Self-test on a small designed binder of 3-hydroxybutyryl-CoA epimerase

The target is 3-hydroxybutyryl-CoA epimerase from Syntrophoarchaeum, possibly one domain of it: MGFLLEYRDDWGMIRPFFEGLSEGRLYGTRCPLCEKIYCPPRAHCPSTGCNLSQTEWVELEPKGVLESYTILGLSTQGHIDELPLILGLVRVNGCSTCLMMRVEAERDELSCGARVEVRFREDAKRMRDLYAVLIG
The starting binder, which is the first current lead: MDEELRKKVAKAFDRLKGIFNTPLSEEKIEELIEELVEFLEKYGIRDPEYIYIAAEIFYMARKHDEIESAQMWLEDELN

Computed backbone of the complex, before any changes:
């Protein structure tokens, strides 16, 4: 629930993440105490023992690993305009957490553990403007 | 807590257990129900089709302890 305060009301504490999208840049946050890097960003470190220390913004290389995915459309309910939708958890290199995003791949190409590149749609402003492509 | 919503969410996760073939413990499922109900109540969501899609997303995220990432993605889609 601590993460929720940083996202709920107005994106204020994590606004730099969304501003980065429009620049084609991926940002995360680093705790200066435990050195863990978070993406999605966390304004305060959630790790035990860090006493919610304030984190520092860092630019991340837009590459990572596809840790998991789901193919929406298996529910047979068809309620997102862009179905079938492949939604994945991407661990950006160096991060302790995963960032959820669309995955652009054929169903038979998907594999947990695959390397991915994070890309930005033109005029990116929102989470749906991030996507992952497989690079091996 | 809205008990009718909770029952709908629990039913969605029962269906998902059979489809995803994922061995989440009963304790993890109960946490997931509470987390998704709280999210849905916050945004006033009662559409059963949305509930099922959100449950799919939360199920994957819980398996990897990434519920916060799922919430961020879904919140952005709502706004």
């Amino acid at each position: 629930m601590g993460f929720l305060l940083e996202y709920r009301d107005d994106w204020g504490m994590i606004r730099p993440f969304f501003e980065g999208l429009s620049e084609g840049r991926l940002y995360g946050t680093r705790c200066p105490l435990c050195e863990k890097i978070y993406c999605p960003p966390r304004a305060h470190c959630p790790s035990t023992g860090c006493n919610l220390s304030q984190t520092e913004w860092v630019e991340l290389e837009p590459k990572g690993v596809l840790e998991s995915y789901t193919i929406l459309g298996l529910s047979t309910q068809g309620h997102i305009d862009e179905l079938p939708l492949i939604l994945g958890l991407v661990r950006v290199n160096g991060c302790s957490t995963c960032l959820m995003m669309r995955v652009e791949a054929e169903r038979d190409e998907l594999s947990c553990g695959a390397r991915v590149e994070v890309r930005f749609r033109e005029d990116a402003k929102r989470m749906r403007d991030l996507y992952a492509v497989l690079i091996g | 807590m809205d008990e009718e919503l909770r029952k709908k969410v629990a039913k969605a996760f029962d269906r998902l257990k059979g489809i995803f073939n994922t061995p989440l413990s009963e304790e993890k499922i109960e946490e997931l129900i509470e987390e998704l109900v709280e999210f849905l109540e916050k945004y006033g969501i009662r559409d059963p089709e949305y509930i099922y899609i959100a449950a799919e997303i939360f199920y994957m995220a819980r398996k990897h302890d990434e519920i916060e990432s799922a919430q961020m993605w879904l919140e952005d889609e709502l706004n």
Structures and outcomes here are all computed, not measured, so real binding could differ from what the model predicts.

Should K42E + W73M be considered a gain-of-binding variant? No, it is predicted to lose binding, by a large margin, and the current lead stays. In the lead, Trp73 on the binder's fourth helix lies against the target's Leu87, Met100 and Met127, while Lys42 on the second helix sits near the target's Arg8, a like charge. With both changes, the model finds no dependable placement for either new side chain. Losing the broad aromatic surface of Trp73 may be costly, but the two changes are not separated here.

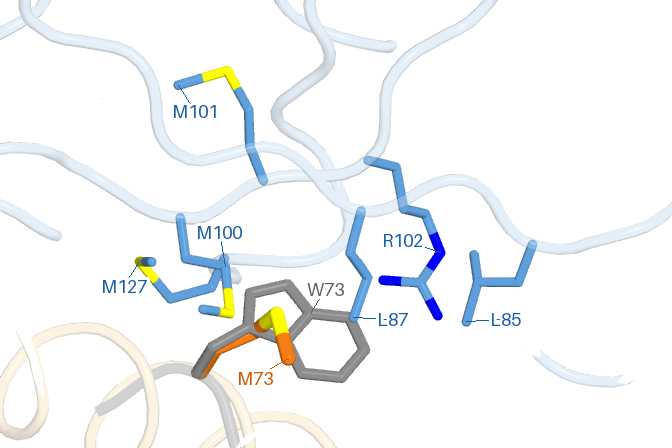
Close-up of W73M, with the old side chain gray, the new one orange and the target's Leu85, Leu87, Met100, Met101, Arg102 and Met127 in blue. These views use one predicted model apiece and draw its polar contacts as dashes; the description keeps to bonds found in a majority of the models.

Would the binder bind better or worse after E56V + E66D? Much worse, by prediction, so the current lead is kept. Glu66, on the fourth helix, touches the target's Leu89, Thr97 and Cys98 and hydrogen-bonds to the backbone of Cys98. Asp66 keeps that bond but no longer reaches Leu89, perhaps because its side chain is shorter. On the third helix, Glu56 lies against the target's Leu72, whereas Val56 meets Thr70 instead. Nearby, the binder's Ile57 loses Leu72 and its Met72 loses Phe17. Which change does more of the harm is unknown.

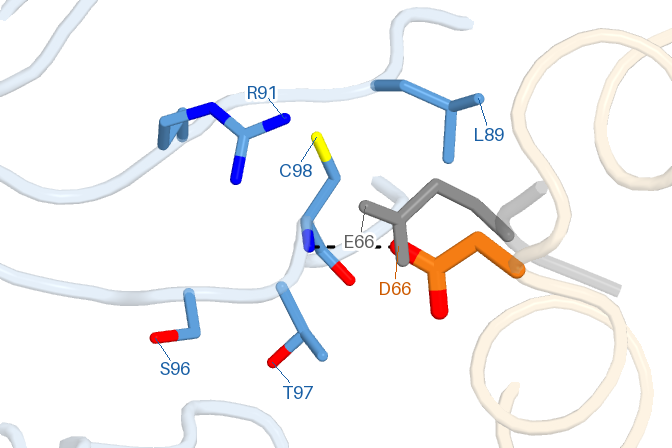
Close-up of E66D, with the target's Leu89, Arg91, Ser96, Thr97 and Cys98.

Does the E68I + M72K variant bind the target less well than the current lead? Yes, far less well according to the model, and the lead is unchanged. Met72, on the fourth helix, nestles among the target's Tyr7, Phe17, Phe18, Pro40 and Met127. Lys72 gives up all five, taking a salt bridge with the target's Asp10 and a contact with Trp11. Glu68 touches the target's Phe3, while Ile68 only grazes Arg42. A likely reason is that a charged side chain is a poor substitute in such an oily setting, though E68I may contribute too.

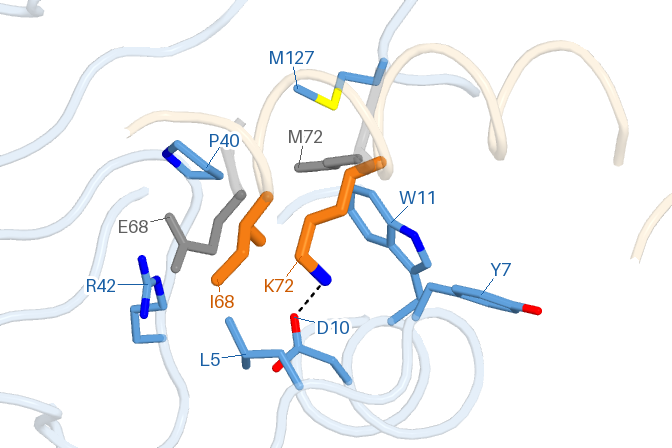
Close-up of M72K and E68I, with the target's Leu5, Tyr7, Asp10, Trp11, Pro40, Arg42 and Met127.

Is I57M + M72L harmful or helpful to the complex with the target? Harmful, the predictions say, though less drastically than the steps so far; the current lead remains. Leu72 still meets the target's Pro40 and Met127 and adds Trp11, but it loses Tyr7, Phe17 and Phe18. On the third helix, Ile57 lies against the target's Leu72, Leu87 and Met100, and Met57 keeps only Leu87. Both new side chains are nonpolar, so the loss may reflect poorer fit rather than wrong polarity. The step cannot say which position matters more.

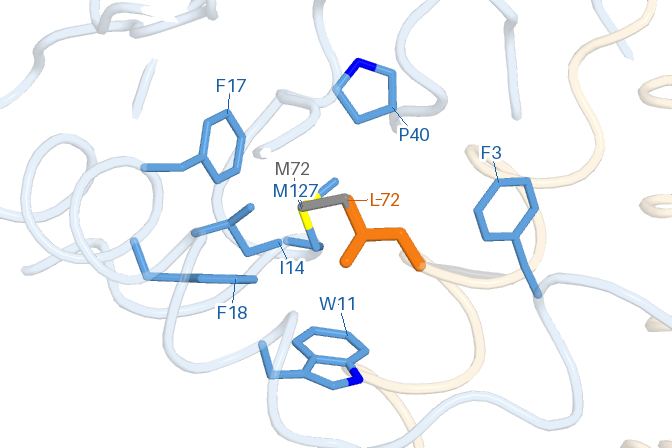
Close-up of M72L, with the target's Phe3, Trp11, Ile14, Phe17, Phe18, Pro40 and Met127.

Good or bad for binding: E38M + A61I? Bad, and strongly so in the model; the current lead carries on. Ala61, on the third helix, makes only light contact with the target's Leu89 and Met100. Glu38, on the second helix, just brushes the target's Met1. Neither replacement is placed with any confidence. Isoleucine is bulkier than alanine and may crowd a close approach, but E38M changes at the same time.

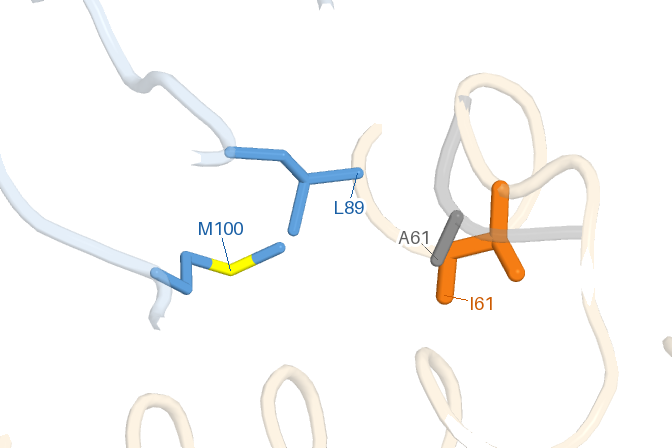
Close-up of A61I, with the target's Leu89 and Met100.

Is the S69R variant a poorer binder of the target than the current lead? Yes, a much poorer one by prediction, so the lead stands. Ser69, on the fourth helix, touches the target's Pro40, and its side chain hydrogen-bonds to the backbone of Cys98 and Met100. For Arg69 the model offers no trustworthy position. Here a single change is responsible, and the probable problem is the size of arginine where a small side chain sat.

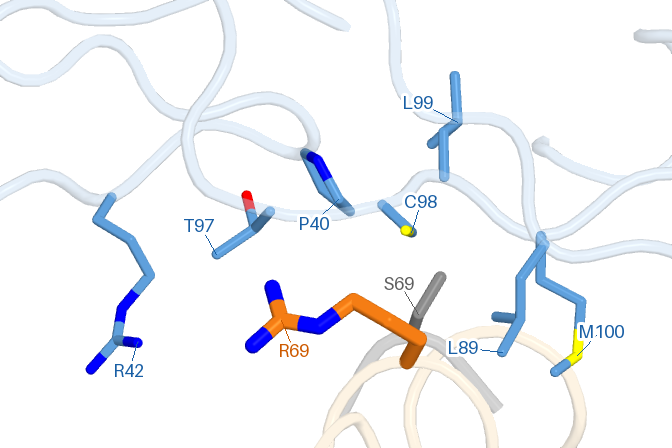
Close-up of S69R, with the target's Pro40, Arg42, Leu89, Thr97, Cys98, Leu99 and Met100.

Should A70G + E77R be considered a gain-of-binding variant? No, the model predicts a large loss of binding, and the current lead is retained. Both residues are on the fourth helix: Ala70 rests against the target's Met100, and Glu77 lies near the target's Arg126 and Arg128. Neither new residue gets a reliable placement. Putting arginine beside two target arginines could cause repulsion, but the removal of alanine's small side chain cannot be ruled out as a cause.

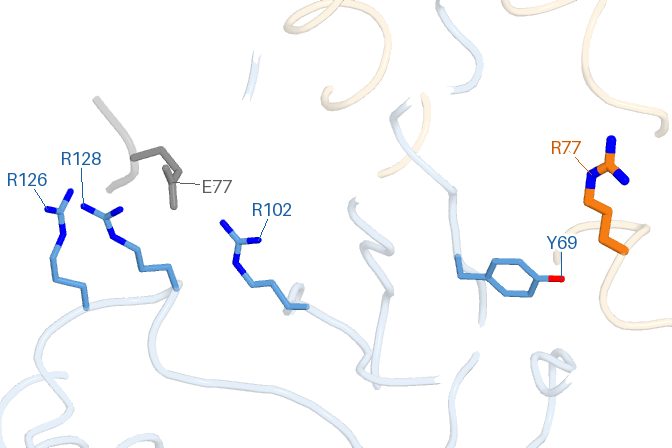
Close-up of E77R, with the variant laid onto the earlier design's pose and the target's Tyr69, Arg102, Arg126 and Arg128 drawn.

Would the binder bind better or worse after E66R + E75M? Much worse, apparently, in the model's view, with no change of lead. Arg66 gains a salt bridge with the target's Glu67 and still touches Leu89 and Cys98, but it loses the hydrogen bond to the Cys98 backbone and sits near Arg91. That like charge is a plausible cost. Met75, also on the fourth helix, meets the target's Tyr7 and Trp11, where Glu75 only skims Leu4 and Tyr7. Those extra contacts do not rescue the pair, and the blame cannot be divided.

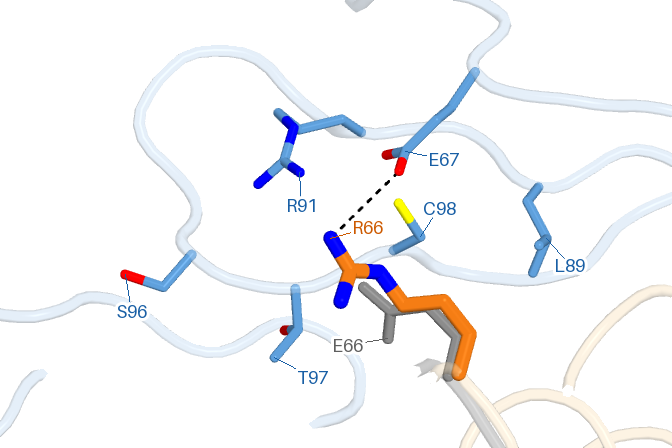
Close-up of E66R, with the target's Glu67, Leu89, Arg91, Ser96, Thr97 and Cys98.

Does the A61W variant bind the target less well than the current lead? Yes, far less well by prediction, and the lead holds. This time position 61 changes alone. Its alanine lightly touches the target's Leu89 and Met100, and the model cannot settle tryptophan there. The result suggests that there is little room for a large side chain at this point on the third helix.

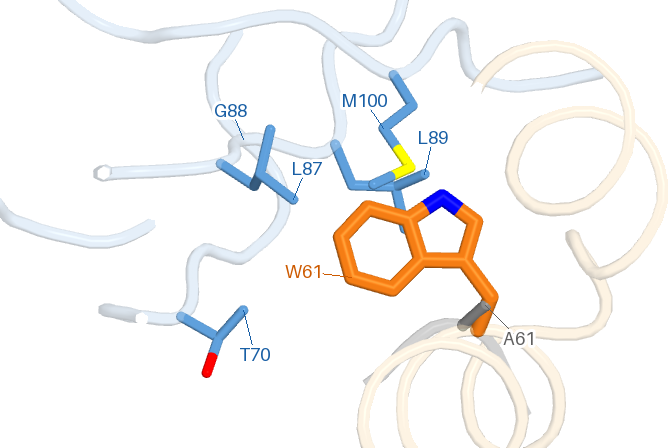
Close-up of A61W, with the target's Thr70, Leu87, Gly88, Leu89 and Met100.

Is M72F harmful or helpful to the complex with the target? Helpful, the model predicts, and the variant becomes the current lead. Phe72 keeps the target's Phe17, Phe18, Pro40 and Met127, gives up Tyr7, and adds Ile14, Pro41 and Leu99. A larger, aromatic, uncharged side chain probably suits these mostly nonpolar neighbors. Elsewhere, the binder's Glu56 gains a hydrogen bond to the target's Thr70, while its Tyr52 loses contact with Ser75.

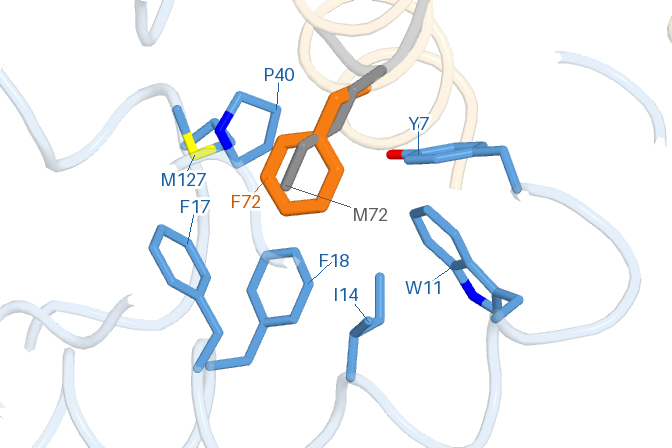
Close-up of M72F, with the target's Tyr7, Trp11, Ile14, Phe17, Phe18, Pro40 and Met127.

Good or bad for binding: I53A + Q71L? Good, by prediction, and both changes join M72F in the current lead. Leu71, on the fourth helix, now lies against the target's Leu4, which Gln71 only grazed; swapping a polar side chain for a nonpolar one may help there. On the third helix, Ile53 rests on the target's Ser75, while Ala53 has just a faint contact with Leu72. The pair is never split, so neither change can claim the gain.

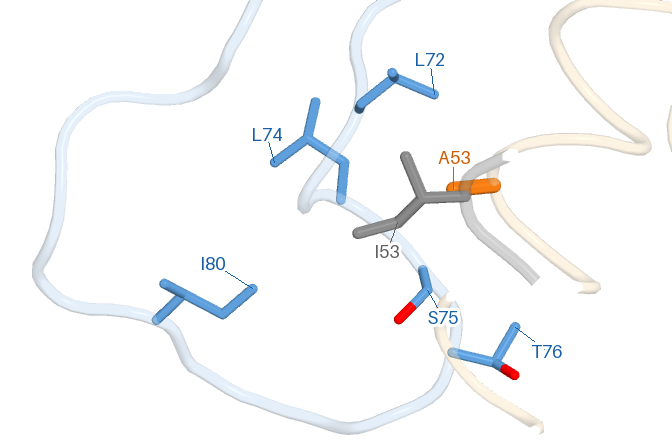
Close-up of I53A, with the target's Leu72, Leu74, Ser75, Thr76 and Ile80.

Is the E75Y variant a poorer binder of the target than the current lead? Yes, a poorer binder in the model, so the lead keeps its glutamate. Glu75 has only a glancing contact with the target's Leu5, whereas Tyr75 touches Arg8 and Trp11. The binder's Glu66 even gains a salt bridge with the target's Arg91. The listed contacts do not explain why the prediction falls.

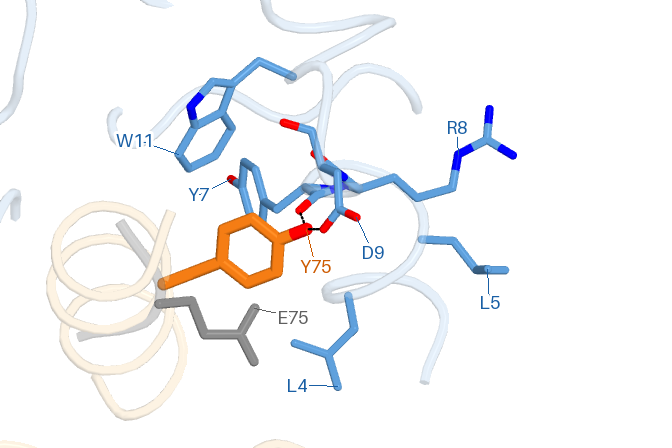
Close-up of E75Y, with the target's Leu4, Leu5, Tyr7, Arg8, Asp9 and Trp11.

Should Y50E + E56R be considered a gain-of-binding variant? No, predicted binding is about the same, and the current lead is not replaced. Position 50, on the third helix, has no steady contact with the target before or after. Arg56 keeps the contact with the target's Leu72 and adds a hydrogen bond to Thr70. That extra bond brings no clear predicted benefit.

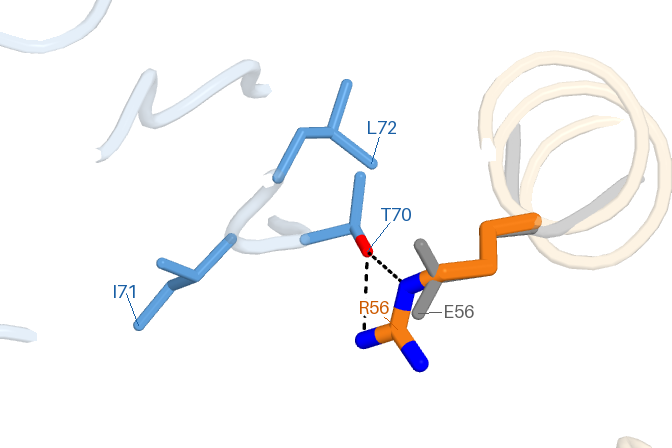
Close-up of E56R in the paired variant, with the target's Thr70, Ile71 and Leu72.

Would the binder bind better or worse after Y50E alone? Neither; the model expects it to be similar, and the current lead stays. Tyrosine and glutamate differ greatly in size and charge, yet neither has a steady partner on the target. The simplest inference is that this position lies outside the working interface.

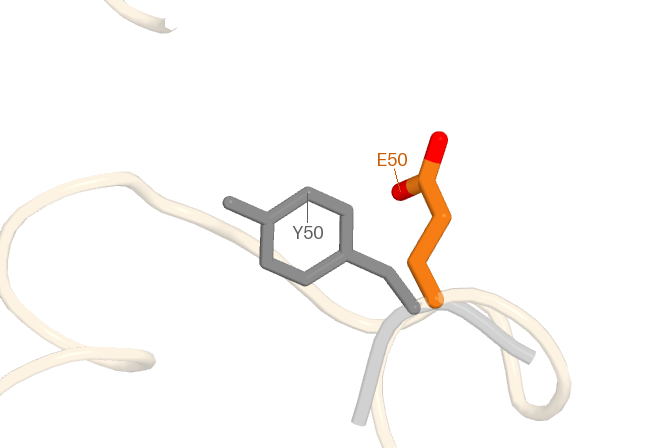
Close-up of Y50E, where no target residue is close enough to be drawn.

Does the E56R variant bind the target less well than the current lead? No, about as well by prediction, and the lead is left as it is. On its own, Arg56 still lies against the target's Leu72 and now hydrogen-bonds to the backbone of Ile71. Reversing the charge makes little predicted difference, perhaps because the contact with Leu72 survives.

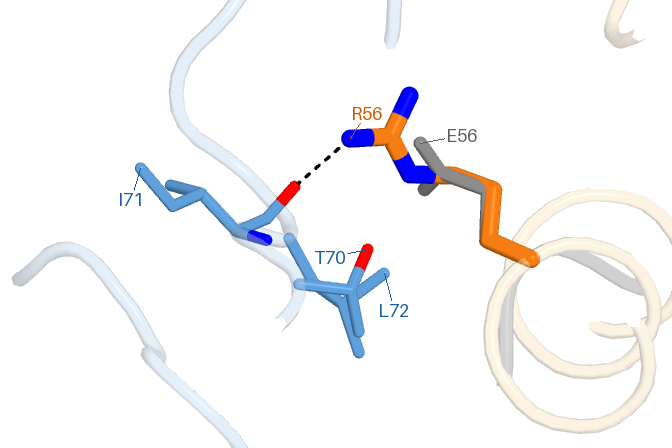
Close-up of E56R on its own, with the target's Thr70, Ile71 and Leu72.

Is S69A harmful or helpful to the complex with the target? Neither; it is predicted to be roughly neutral, and the current lead keeps its serine. Ala69 cannot make the side-chain hydrogen bonds to the backbone of the target's Cys98 and Met100, and it only lightly touches Pro40, Leu89, Cys98 and Met100. The binder's Glu66 gains a salt bridge with the target's Arg91, which might offset the loss. Alanine, like serine, is small.

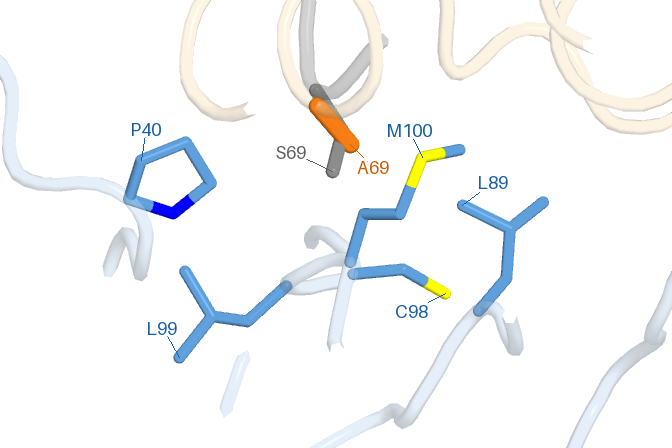
Close-up of S69A, with the target's Pro40, Leu89, Cys98, Leu99 and Met100.

Good or bad for binding: E66K + E68Y? Bad, the model predicts, though not severely, and the current lead remains. Lys66 still touches the target's Leu89, Thr97 and Cys98, but it loses the hydrogen bond to the Cys98 backbone and sits near Arg91, where like charges may repel. Tyr68 gains real contact with the target's Tyr7, Pro40 and Arg42. The binder's Ser69, meanwhile, loses Pro40 and its bond to the Met100 backbone. The two changes are not tested apart.

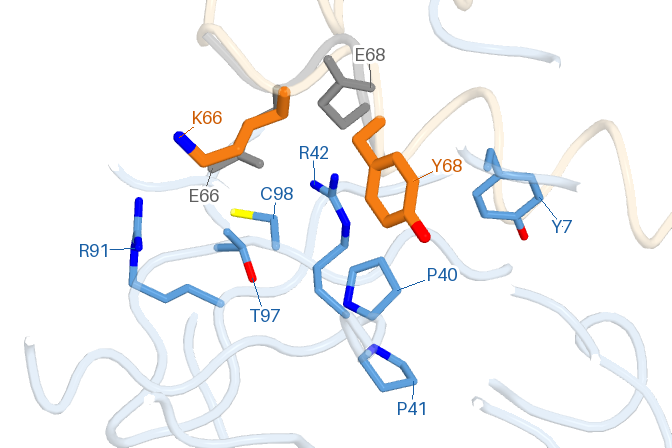
Close-up of E66K and E68Y, with the target's Tyr7, Pro40, Pro41, Arg42, Arg91, Thr97 and Cys98.

Is the H64T + E75K variant a poorer binder of the target than the current lead? Yes, much poorer by prediction, so the lead is unchanged. His64, on the third helix, hydrogen-bonds to the target's Ser68 and also touches Leu89. Thr64 loses both residues and meets Phe3 instead, perhaps because it is smaller. Lys75 reaches the target's Trp11, but that contact does not make up for the loss. How much each change contributes stays open.

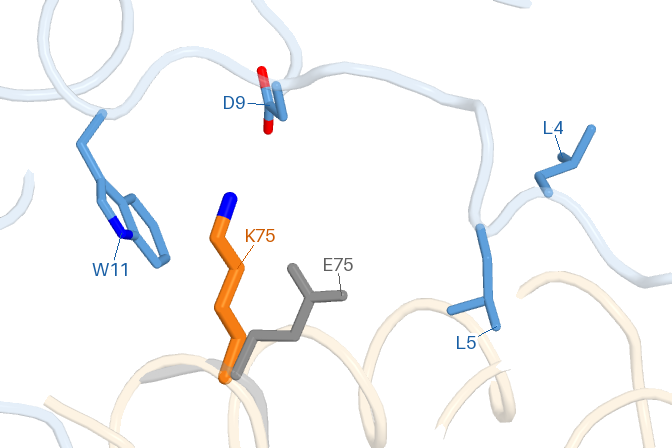
Close-up of E75K, with the target's Leu4, Leu5, Asp9 and Trp11.

The overall best design is therefore the start with M72F, I53A and Q71L, and it is predicted to bind better than the start: MDEELRKKVAKAFDRLKGIFNTPLSEEKIEELIEELVEFLEKYGIRDPEYIYAAAEIFYMARKHDEIESALFWLEDELN

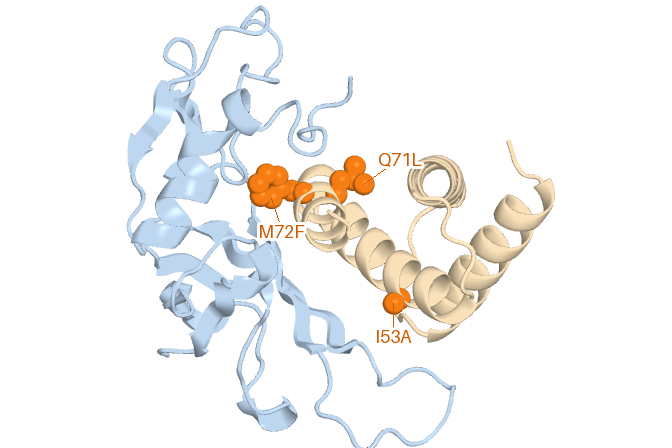
The whole final complex, with the target pale blue, the binder pale orange and the side chains that differ from the start shown as orange spheres.

What does this target want from a binder? The predictions favor a mostly nonpolar face across the third and fourth helices, with a few well-placed polar groups. Position 72 is the clearest lesson: phenylalanine, tested alone, improves on methionine among the target's Ile14, Phe17, Phe18, Pro40, Pro41, Leu99 and Met127, while lysine and leucine appear only in losing pairs. Ile57 and Trp73 supply more nonpolar contact, and their replacements also appear only in losing pairs. Met60 makes several contacts but is never tested.

Small side chains are favored at 61 and 69. Tryptophan at 61 and arginine at 69 each fail badly alone, whereas alanine at 69 is tolerated. Ala70 is best kept small too, though glycine there is tried only alongside E77R. Leucine at 71 with alanine at 53 is a favorable pair, its credit unshared.

Among polar positions, the predictions favor keeping Glu66, which bonds to the Cys98 backbone near Arg91; aspartate, arginine and lysine there all come in losing pairs. His64, with its bond to Ser68, and Glu77, with its salt bridge to Arg128, look worth keeping on similarly shared evidence. Asp76 pairs with Arg126 and is untested. Glu75 is also best left alone: tyrosine loses by itself, despite added contacts. Positions 50 and 56 look more permissive, since Y50E and E56R are each neutral.

What to avoid, then, is bulk at 61 or 69, charge at 72, and positive charge near the target's arginines. More contacts alone do not guarantee a better prediction.